User: Which surface of the target, a UBA domain-containing protein from Bacillales, does this 71-residue minibinder cover?

Target: MEMNMTEEKTYLRKLVTLGFSATKTSIKLISEGRYDLALHYLSKANTHFVALENYVYSKDEKIMREEFIDAVVAFNNFYEEVLTNIRTSHSHQHSFIYFDDFKRKLVPVVGLVDSNIDLELN

Starting binder: MESERDKAFEKLLKVHRKYRKGRDKFFKYVKENNPSKEEIKKAFKKLSKTYLKNLQKAYKKLIKIDKEKKK

This is the structural model for those sequences.
């Protein structure tokens, strides 16, 4: 599907916004011990970030691709850490560390898509 | 022996890890061979589509196990 620049930015903003919102919900649910529901929101977030990754690889905008890929990789690190800790019944302290890294990696992406996402944890 | 729920979680984690491995292998291929943009797009789309399908299947199995335990 071919999109103009305004439609492209709106689509990317939607993916980032919905993906981050679901991720934020998941880490909150993890802190409350509601792991089954947290996994549901992680699955939703993952769908958006995979779509983002696929879109970015179809473009020849080198700088924009690096920021999006770095954020998606950080999300994948977080997702894997959560899955591992749930499976092994380990503390989720490191899940919060990976979530903080993901937030840091998302900062330049938020700027690129002109999103008004609040990156604070709450 | 691992519980049925533990096996379902392990499958979910294996699907996720296989995707990351495949992506890393593909990025190495891209760096070494400099393929066309169209080749990159097609290969990654196929990789991610397989990943999402398998992840959804593993997740649905986990939900089914949890529902049966509540009965």
């Amino acid at each position: 599907m071919e999109m103009n620049m305004t439609e492209e930015k709106t689509y990317l903003r939607k993916l980032v916004t919905l993906g981050f919102s679901a991720t934020k919900t998941s880490i909150k649910l993890i802190s409350e011990g509601r792991y089954d529901l947290a996994l549901h929101y992680l699955s939703k977030a993952n769908t958006h970030f995979v779509a983002l990754e696929n879109y970015v690889y179809s473009k020849d905008e080198k700088i924009m691709r690096e920021e999006f890929i770095d954020a998606v990789v950080a999300f994948n690190n977080f997702y894997e850490e959560v899955l591992t800790n749930i499976r092994t019944s380990h503390s989720h302290q490191h899940s919060f560390i990976y979530f903080d890294d993901f937030k840091r990696k998302l900062v330049p992406v938020v700027g690129l898509v002109d999103s008004n996402i609040d990156l604070e944890l709450n | 022996m691992e519980s049925e729920r533990d096996k379902a979680f392990e499958k979910l984690l294996k699907v996720h890890r296989k995707y990351r491995k495949g992506r890393d292998k593909f990025f190495k291929y891209v760096k070494e061979n400099n393929p066309s943009k169209e080749e990159i797009k097609k290969a990654f789309k196929k990789l991610s589509k397989t990943y999402l399908k398998n992840l959804q299947k593993a997740y649905k199995k986990l939900i089914k196990i949890d529902k049966e335990k509540k009965k």

Expert: Its two helices cover a mostly helical face, spanning roughly the target's D36 to K59 and N76 to R87, where hydrophobic side chains lie among polar and charged ones. Structures and outcomes here are computed, not measured, with each swap judged by how a model rates the predicted interface. Each candidate is built on and compared with the reference, the best design so far.

User: What does F27L do in the binder's first helix?

Expert: It underperforms in silico and is dropped. F27 rests against the target's Y57, and with leucine the model cannot place the binder reliably. The larger aromatic surface may help seat this end of the helix.

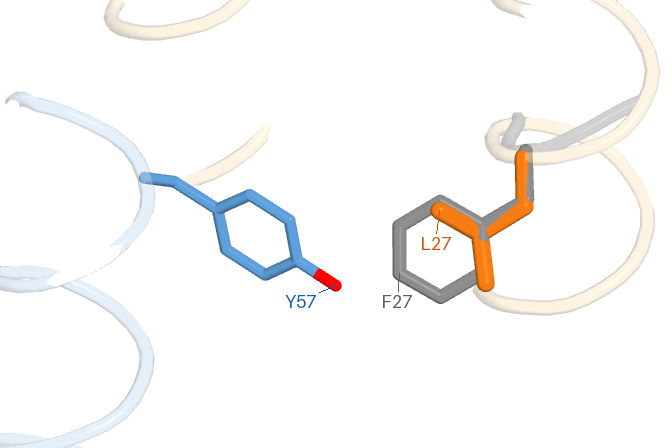
F27L overlaid on the earlier pose near target Y57, with the old side chain gray, the new one orange and target residues blue. Dashes in these pictures mark polar contacts in a single prediction; the discussion ignores those that don't recur across predictions.

User: And I40R, in the second helix?

Expert: This swap is predicted to improve binding greatly, and the candidate becomes the reference. Isoleucine only grazes the target's Y57. Arginine hydrogen-bonds to the target backbone at Y57, S58 and K59 and forms a salt bridge with D60, apparently outweighing the like charge of nearby R65. Exposed carbonyls at a helix end generally suit arginine. Binder F26 also gains contact with target Y57, and binder F27 with target I69.

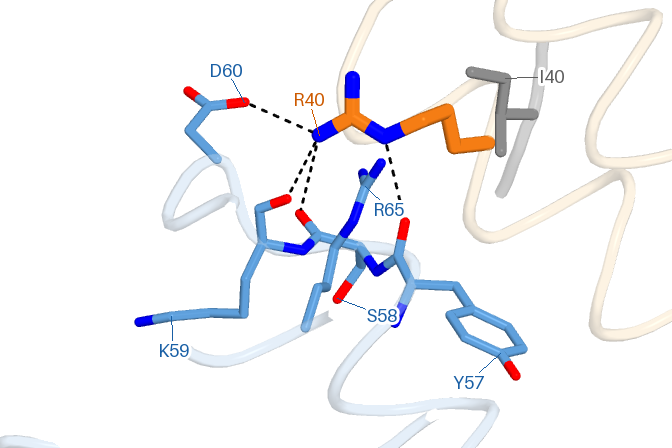
I40R with target Y57, S58, K59, D60 and R65.

User: How does R23T fare in the first helix?

Expert: The candidate is less likely to bind, by the model, so R23 stays. Threonine keeps the hydrogen bond to target N76 but loses the salt bridge to E53 and the contact with Y57. The binder shifts, suggesting that arginine's reach and charge help hold it in register.

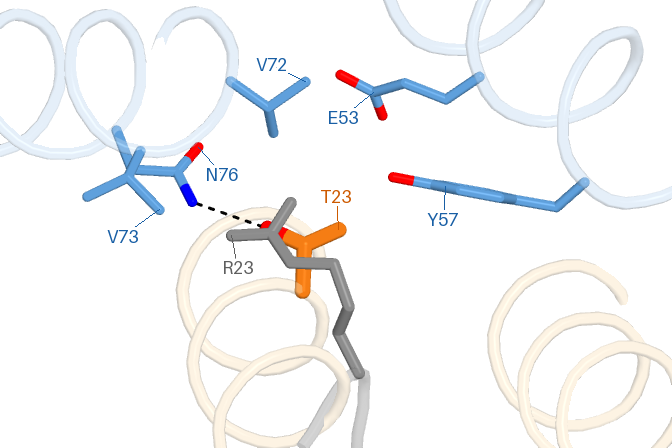
R23T with target E53, Y57, V72, V73 and N76.

User: What about L13E, on the same helix?

Expert: Predicted binding hardly changes, and L13 stays. Leucine's packing against target E80 and L83 gives way to a salt bridge with R87, while binder E2 loses its own bridge to that arginine. The gains and losses may cancel.

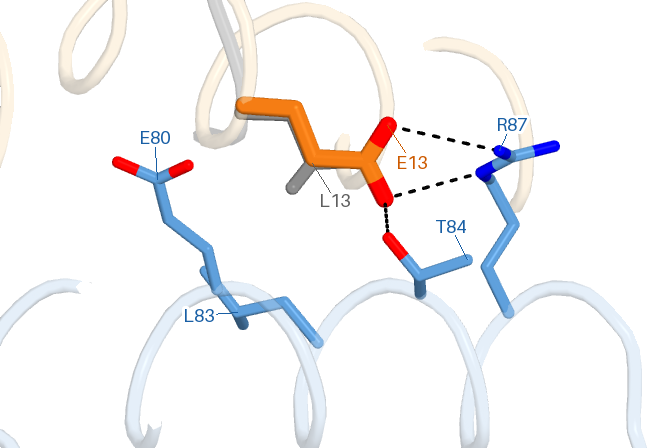
L13E with target E80, L83, T84 and R87.

User: And F9L, a turn earlier?

Expert: It ties in silico and is not kept. Leucine still touches target I86 and R87 but loses the ring's contacts with L39 and L83. Binder L12 picks up target L83, perhaps compensating.

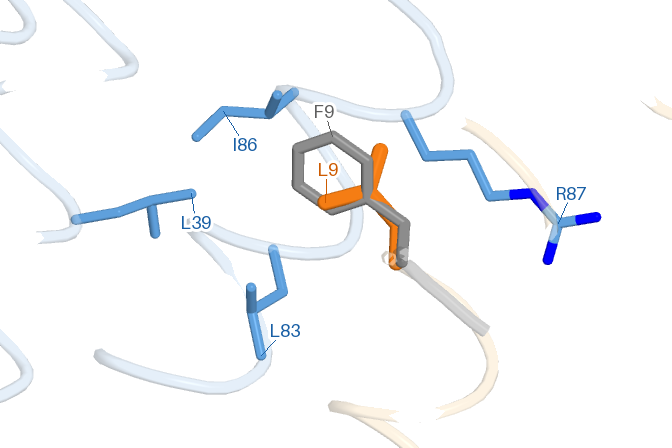
F9L with target L39, L83, I86 and R87.

User: What happens with L52Q in the second helix?

Expert: It is predicted to impair binding and is discarded. Both side chains lie against target V50, so that contact alone does not explain the drop. Polar glutamine is plausibly a poorer partner for valine's hydrocarbon surface.

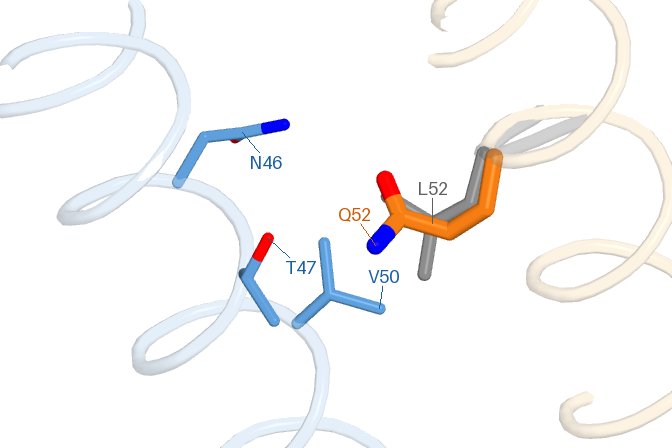
L52Q with target N46, T47 and V50.

User: And D66L, near that helix's end?

Expert: This candidate outperforms the reference in silico and replaces it. Aspartate puts a negative charge beside target D36, whereas leucine nestles against that residue, probably relieving repulsion. Nearby, binder R5 gains hydrogen bonds to the backbone of target I86 and R87, and binder D6 replaces E2 as the salt-bridge partner of target R87.

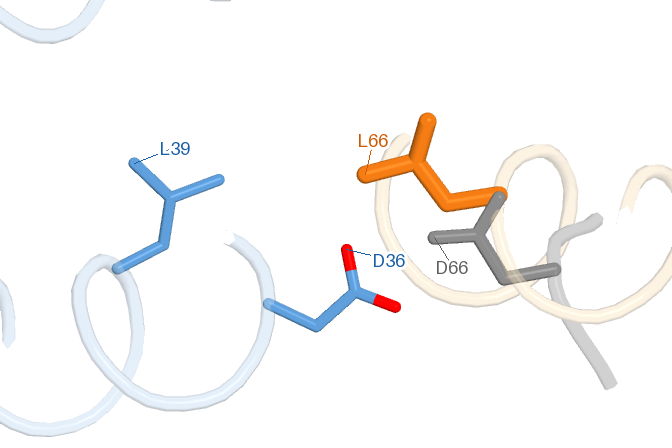
D66L with target D36 and L39.

User: What does I63F do, a turn back?

Expert: The model finds binding about as likely, so I63 remains. Isoleucine has no consistent target contact here, while phenylalanine reaches L39 and H40. Binder Y59, however, trades its packing on target L39 for a hydrogen bond to Y79, so the ring may merely redistribute contacts.

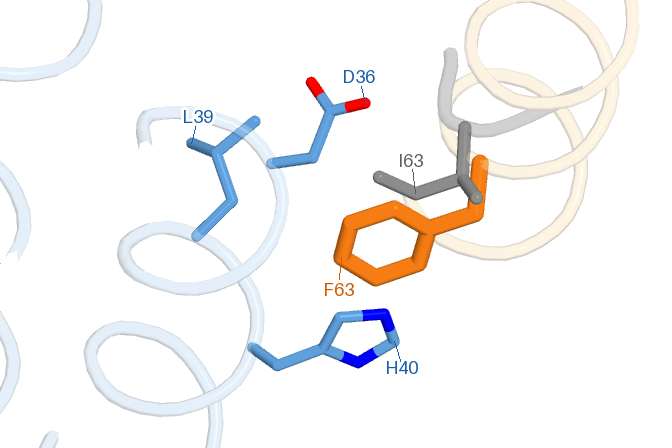
I63F with target D36, L39 and H40.

User: How about H16Y, midway along the first helix?

Expert: Predicted binding is impaired, and H16 is retained. Both rings sit against target N76, Y79 and E80, and tyrosine adds a hydrogen bond to N76. Elsewhere, binder R23 loses packing with target E53, and binder L66 with target D36. The larger ring may disturb the fit, though the contacts give no clear cause.

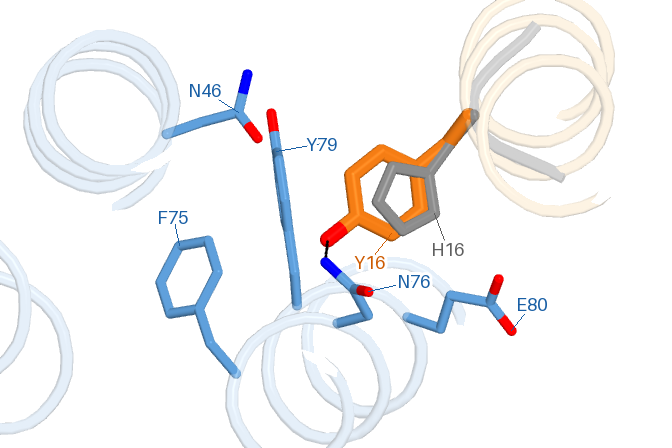
H16Y with target N46, F75, N76, Y79 and E80.

User: And E10Y, earlier in that helix?

Expert: It makes no real difference in silico and is left out. Glutamate only brushes target R87, while tyrosine lies against it and forms a hydrogen bond. Other binder residues already engage that arginine, so another partner may add little.

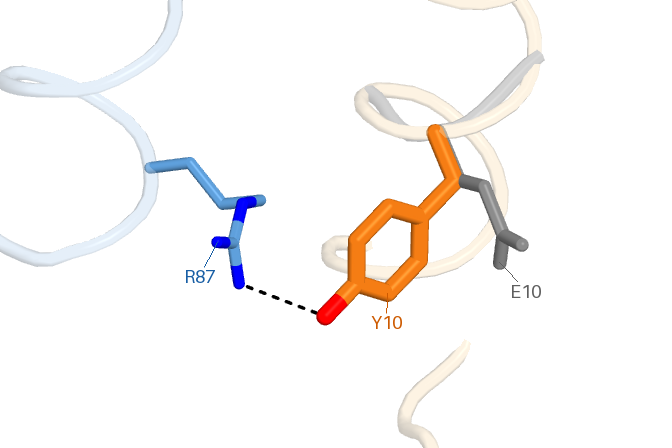
E10Y with target R87.

User: What comes of L55N in the second helix?

Expert: By the model, this candidate is more likely to bind, making it the new reference. Leucine scarcely reaches target N46 and Y79, whereas asparagine hydrogen-bonds to Y79, and binder Y51 gains packing against target N46. A small amide seems to suit this polar spot, even though salt bridges to target D60 and R87 are lost elsewhere.

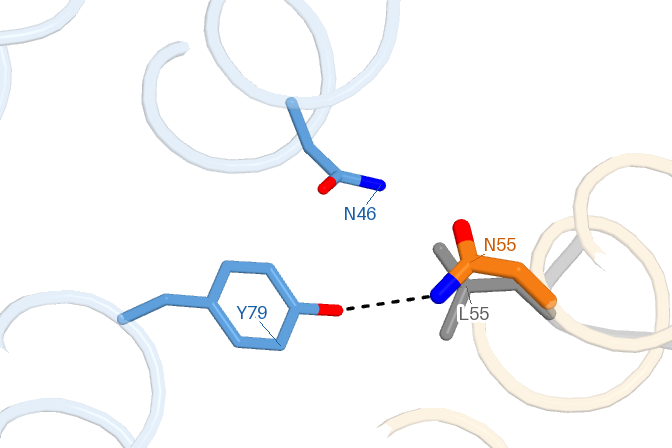
L55N with target N46 and Y79.

User: And K70R, in the binder's tail?

Expert: The prediction is essentially unchanged, so K70 stays. Arginine turns a marginal contact with target D36 into a salt bridge, but an ion pair on a presumably mobile tail may be worth little.

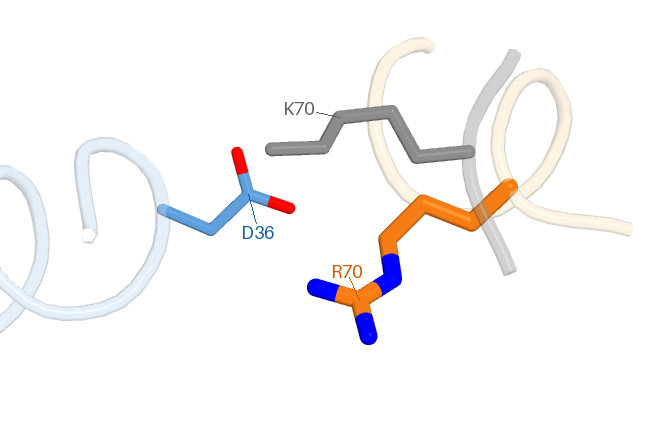
K70R with target D36.

User: What about L12V in the first helix?

Expert: It performs on a par with the reference in silico and is not adopted. Valine meets target L83 as leucine does, so a shorter hydrophobic side chain appears sufficient.

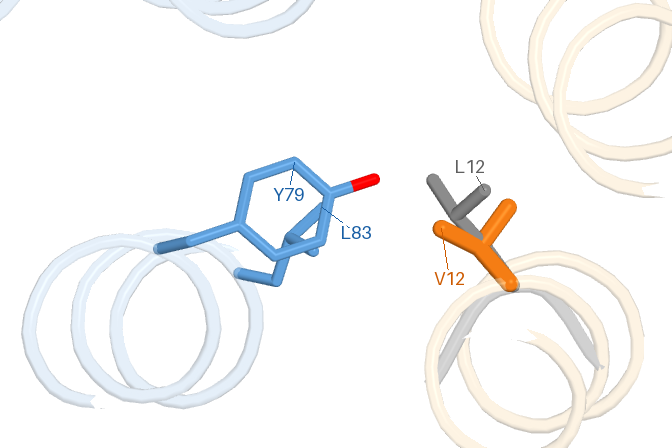
L12V with target Y79 and L83.

User: And D6Y, near that helix's start?

Expert: Expected binding holds steady, and D6 remains. Aspartate has little contact with target R87 in this reference, and tyrosine leans against it. As at binder position 10, adding a ring beside that arginine brings no evident benefit.

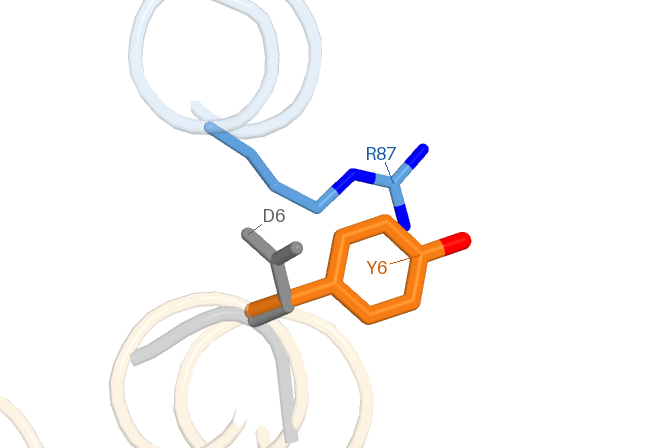
D6Y with target R87.

User: How does L12I compare?

Expert: It comes out about level in the model, leaving L12 in place. Isoleucine preserves the contact with target L83 while other contacts come and go. Together with valine, it suggests that the exact aliphatic shape matters little here.

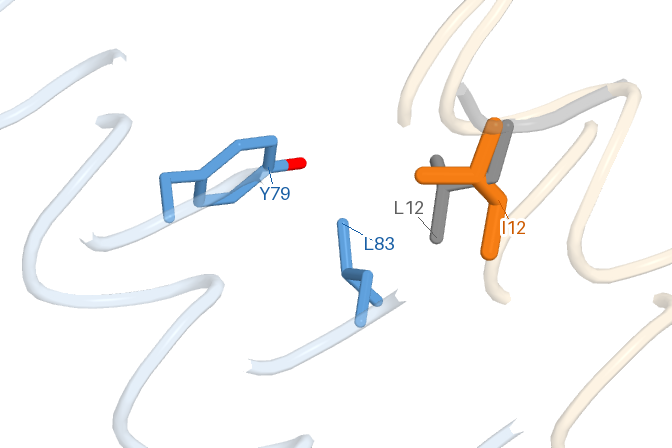
L12I with target Y79 and L83.

User: What does Y59F do in the second helix?

Expert: It is predicted neither to improve nor to impair binding, so Y59 stays. Phenylalanine keeps the contacts with target L39 and S43 and adds L42 and Y79. The hydroxyl appears dispensable.

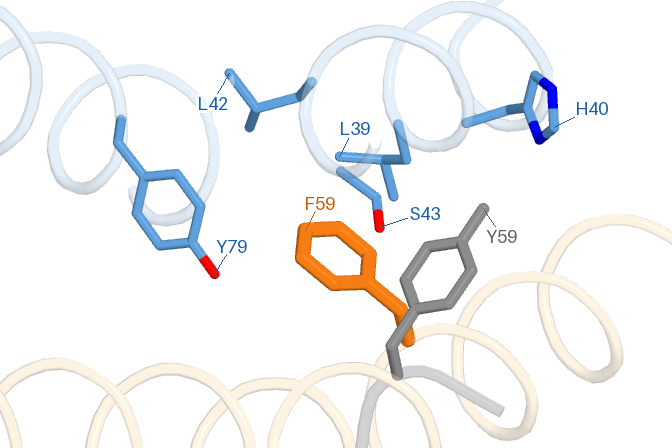
Y59F with target L39, H40, L42, S43 and Y79.

User: And K41Y, earlier in that helix?

Expert: The candidate roughly matches the reference in silico and is set aside. Either side chain rests on target S58, and the ring finds no new partner, which may explain the tie.

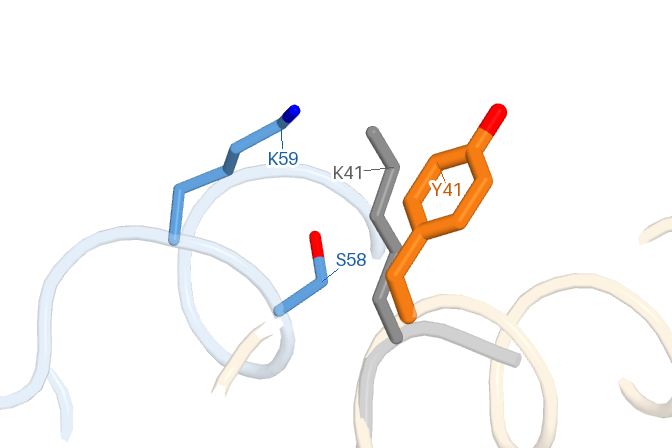
K41Y with target S58 and K59.

User: Which design is best overall, and what does this target want from a binder?

Expert: The best carries I40R, D66L and L55N. It far outperforms the start in silico, and the model is confident in its interface.

Final binder: MESERDKAFEKLLKVHRKYRKGRDKFFKYVKENNPSKEERKKAFKKLSKTYLKNNQKAYKKLIKILKEKKK

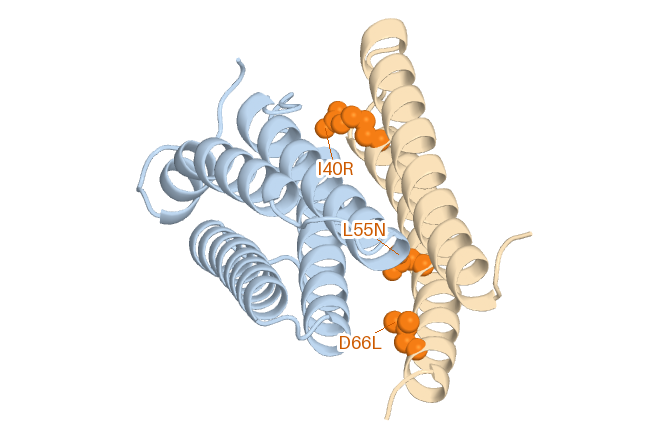
The final complex, with the target pale blue, the binder pale orange and side chains that differ from the start as orange spheres.

The predictions favor polar side chains matched to particular target groups. Arginine at binder position 40 gives the largest gain, and its hydrogen bonds to the backbone of target Y57 and K59 persist in the final design, although its salt bridge does not. Binder N55 suits target Y79, and binder R23 spans target E53 and N76. Beside target D36, leucine is preferred to aspartate at binder position 66. Its packing does not persist, which points to charge removal as the benefit.

They also favor hydrophobic cover, with binder F27 against target Y57, M64 and I69, and binder L52 against target V50. Binder R17 and R20 pair with target E80, while binder F44 and Y51 lie along the target helix from N46 to Y57, though no swap tests these positions.

The swaps to avoid, by the model, are those that shrink F27, shorten and neutralize R23, make L52 polar or enlarge H16 to tyrosine. Binder positions 9, 12, 13, 41, 59 and 63 tolerate the alternatives tried, and extra contacts at the rim, from positions 6, 10 and 70, leave predicted binding about where it is.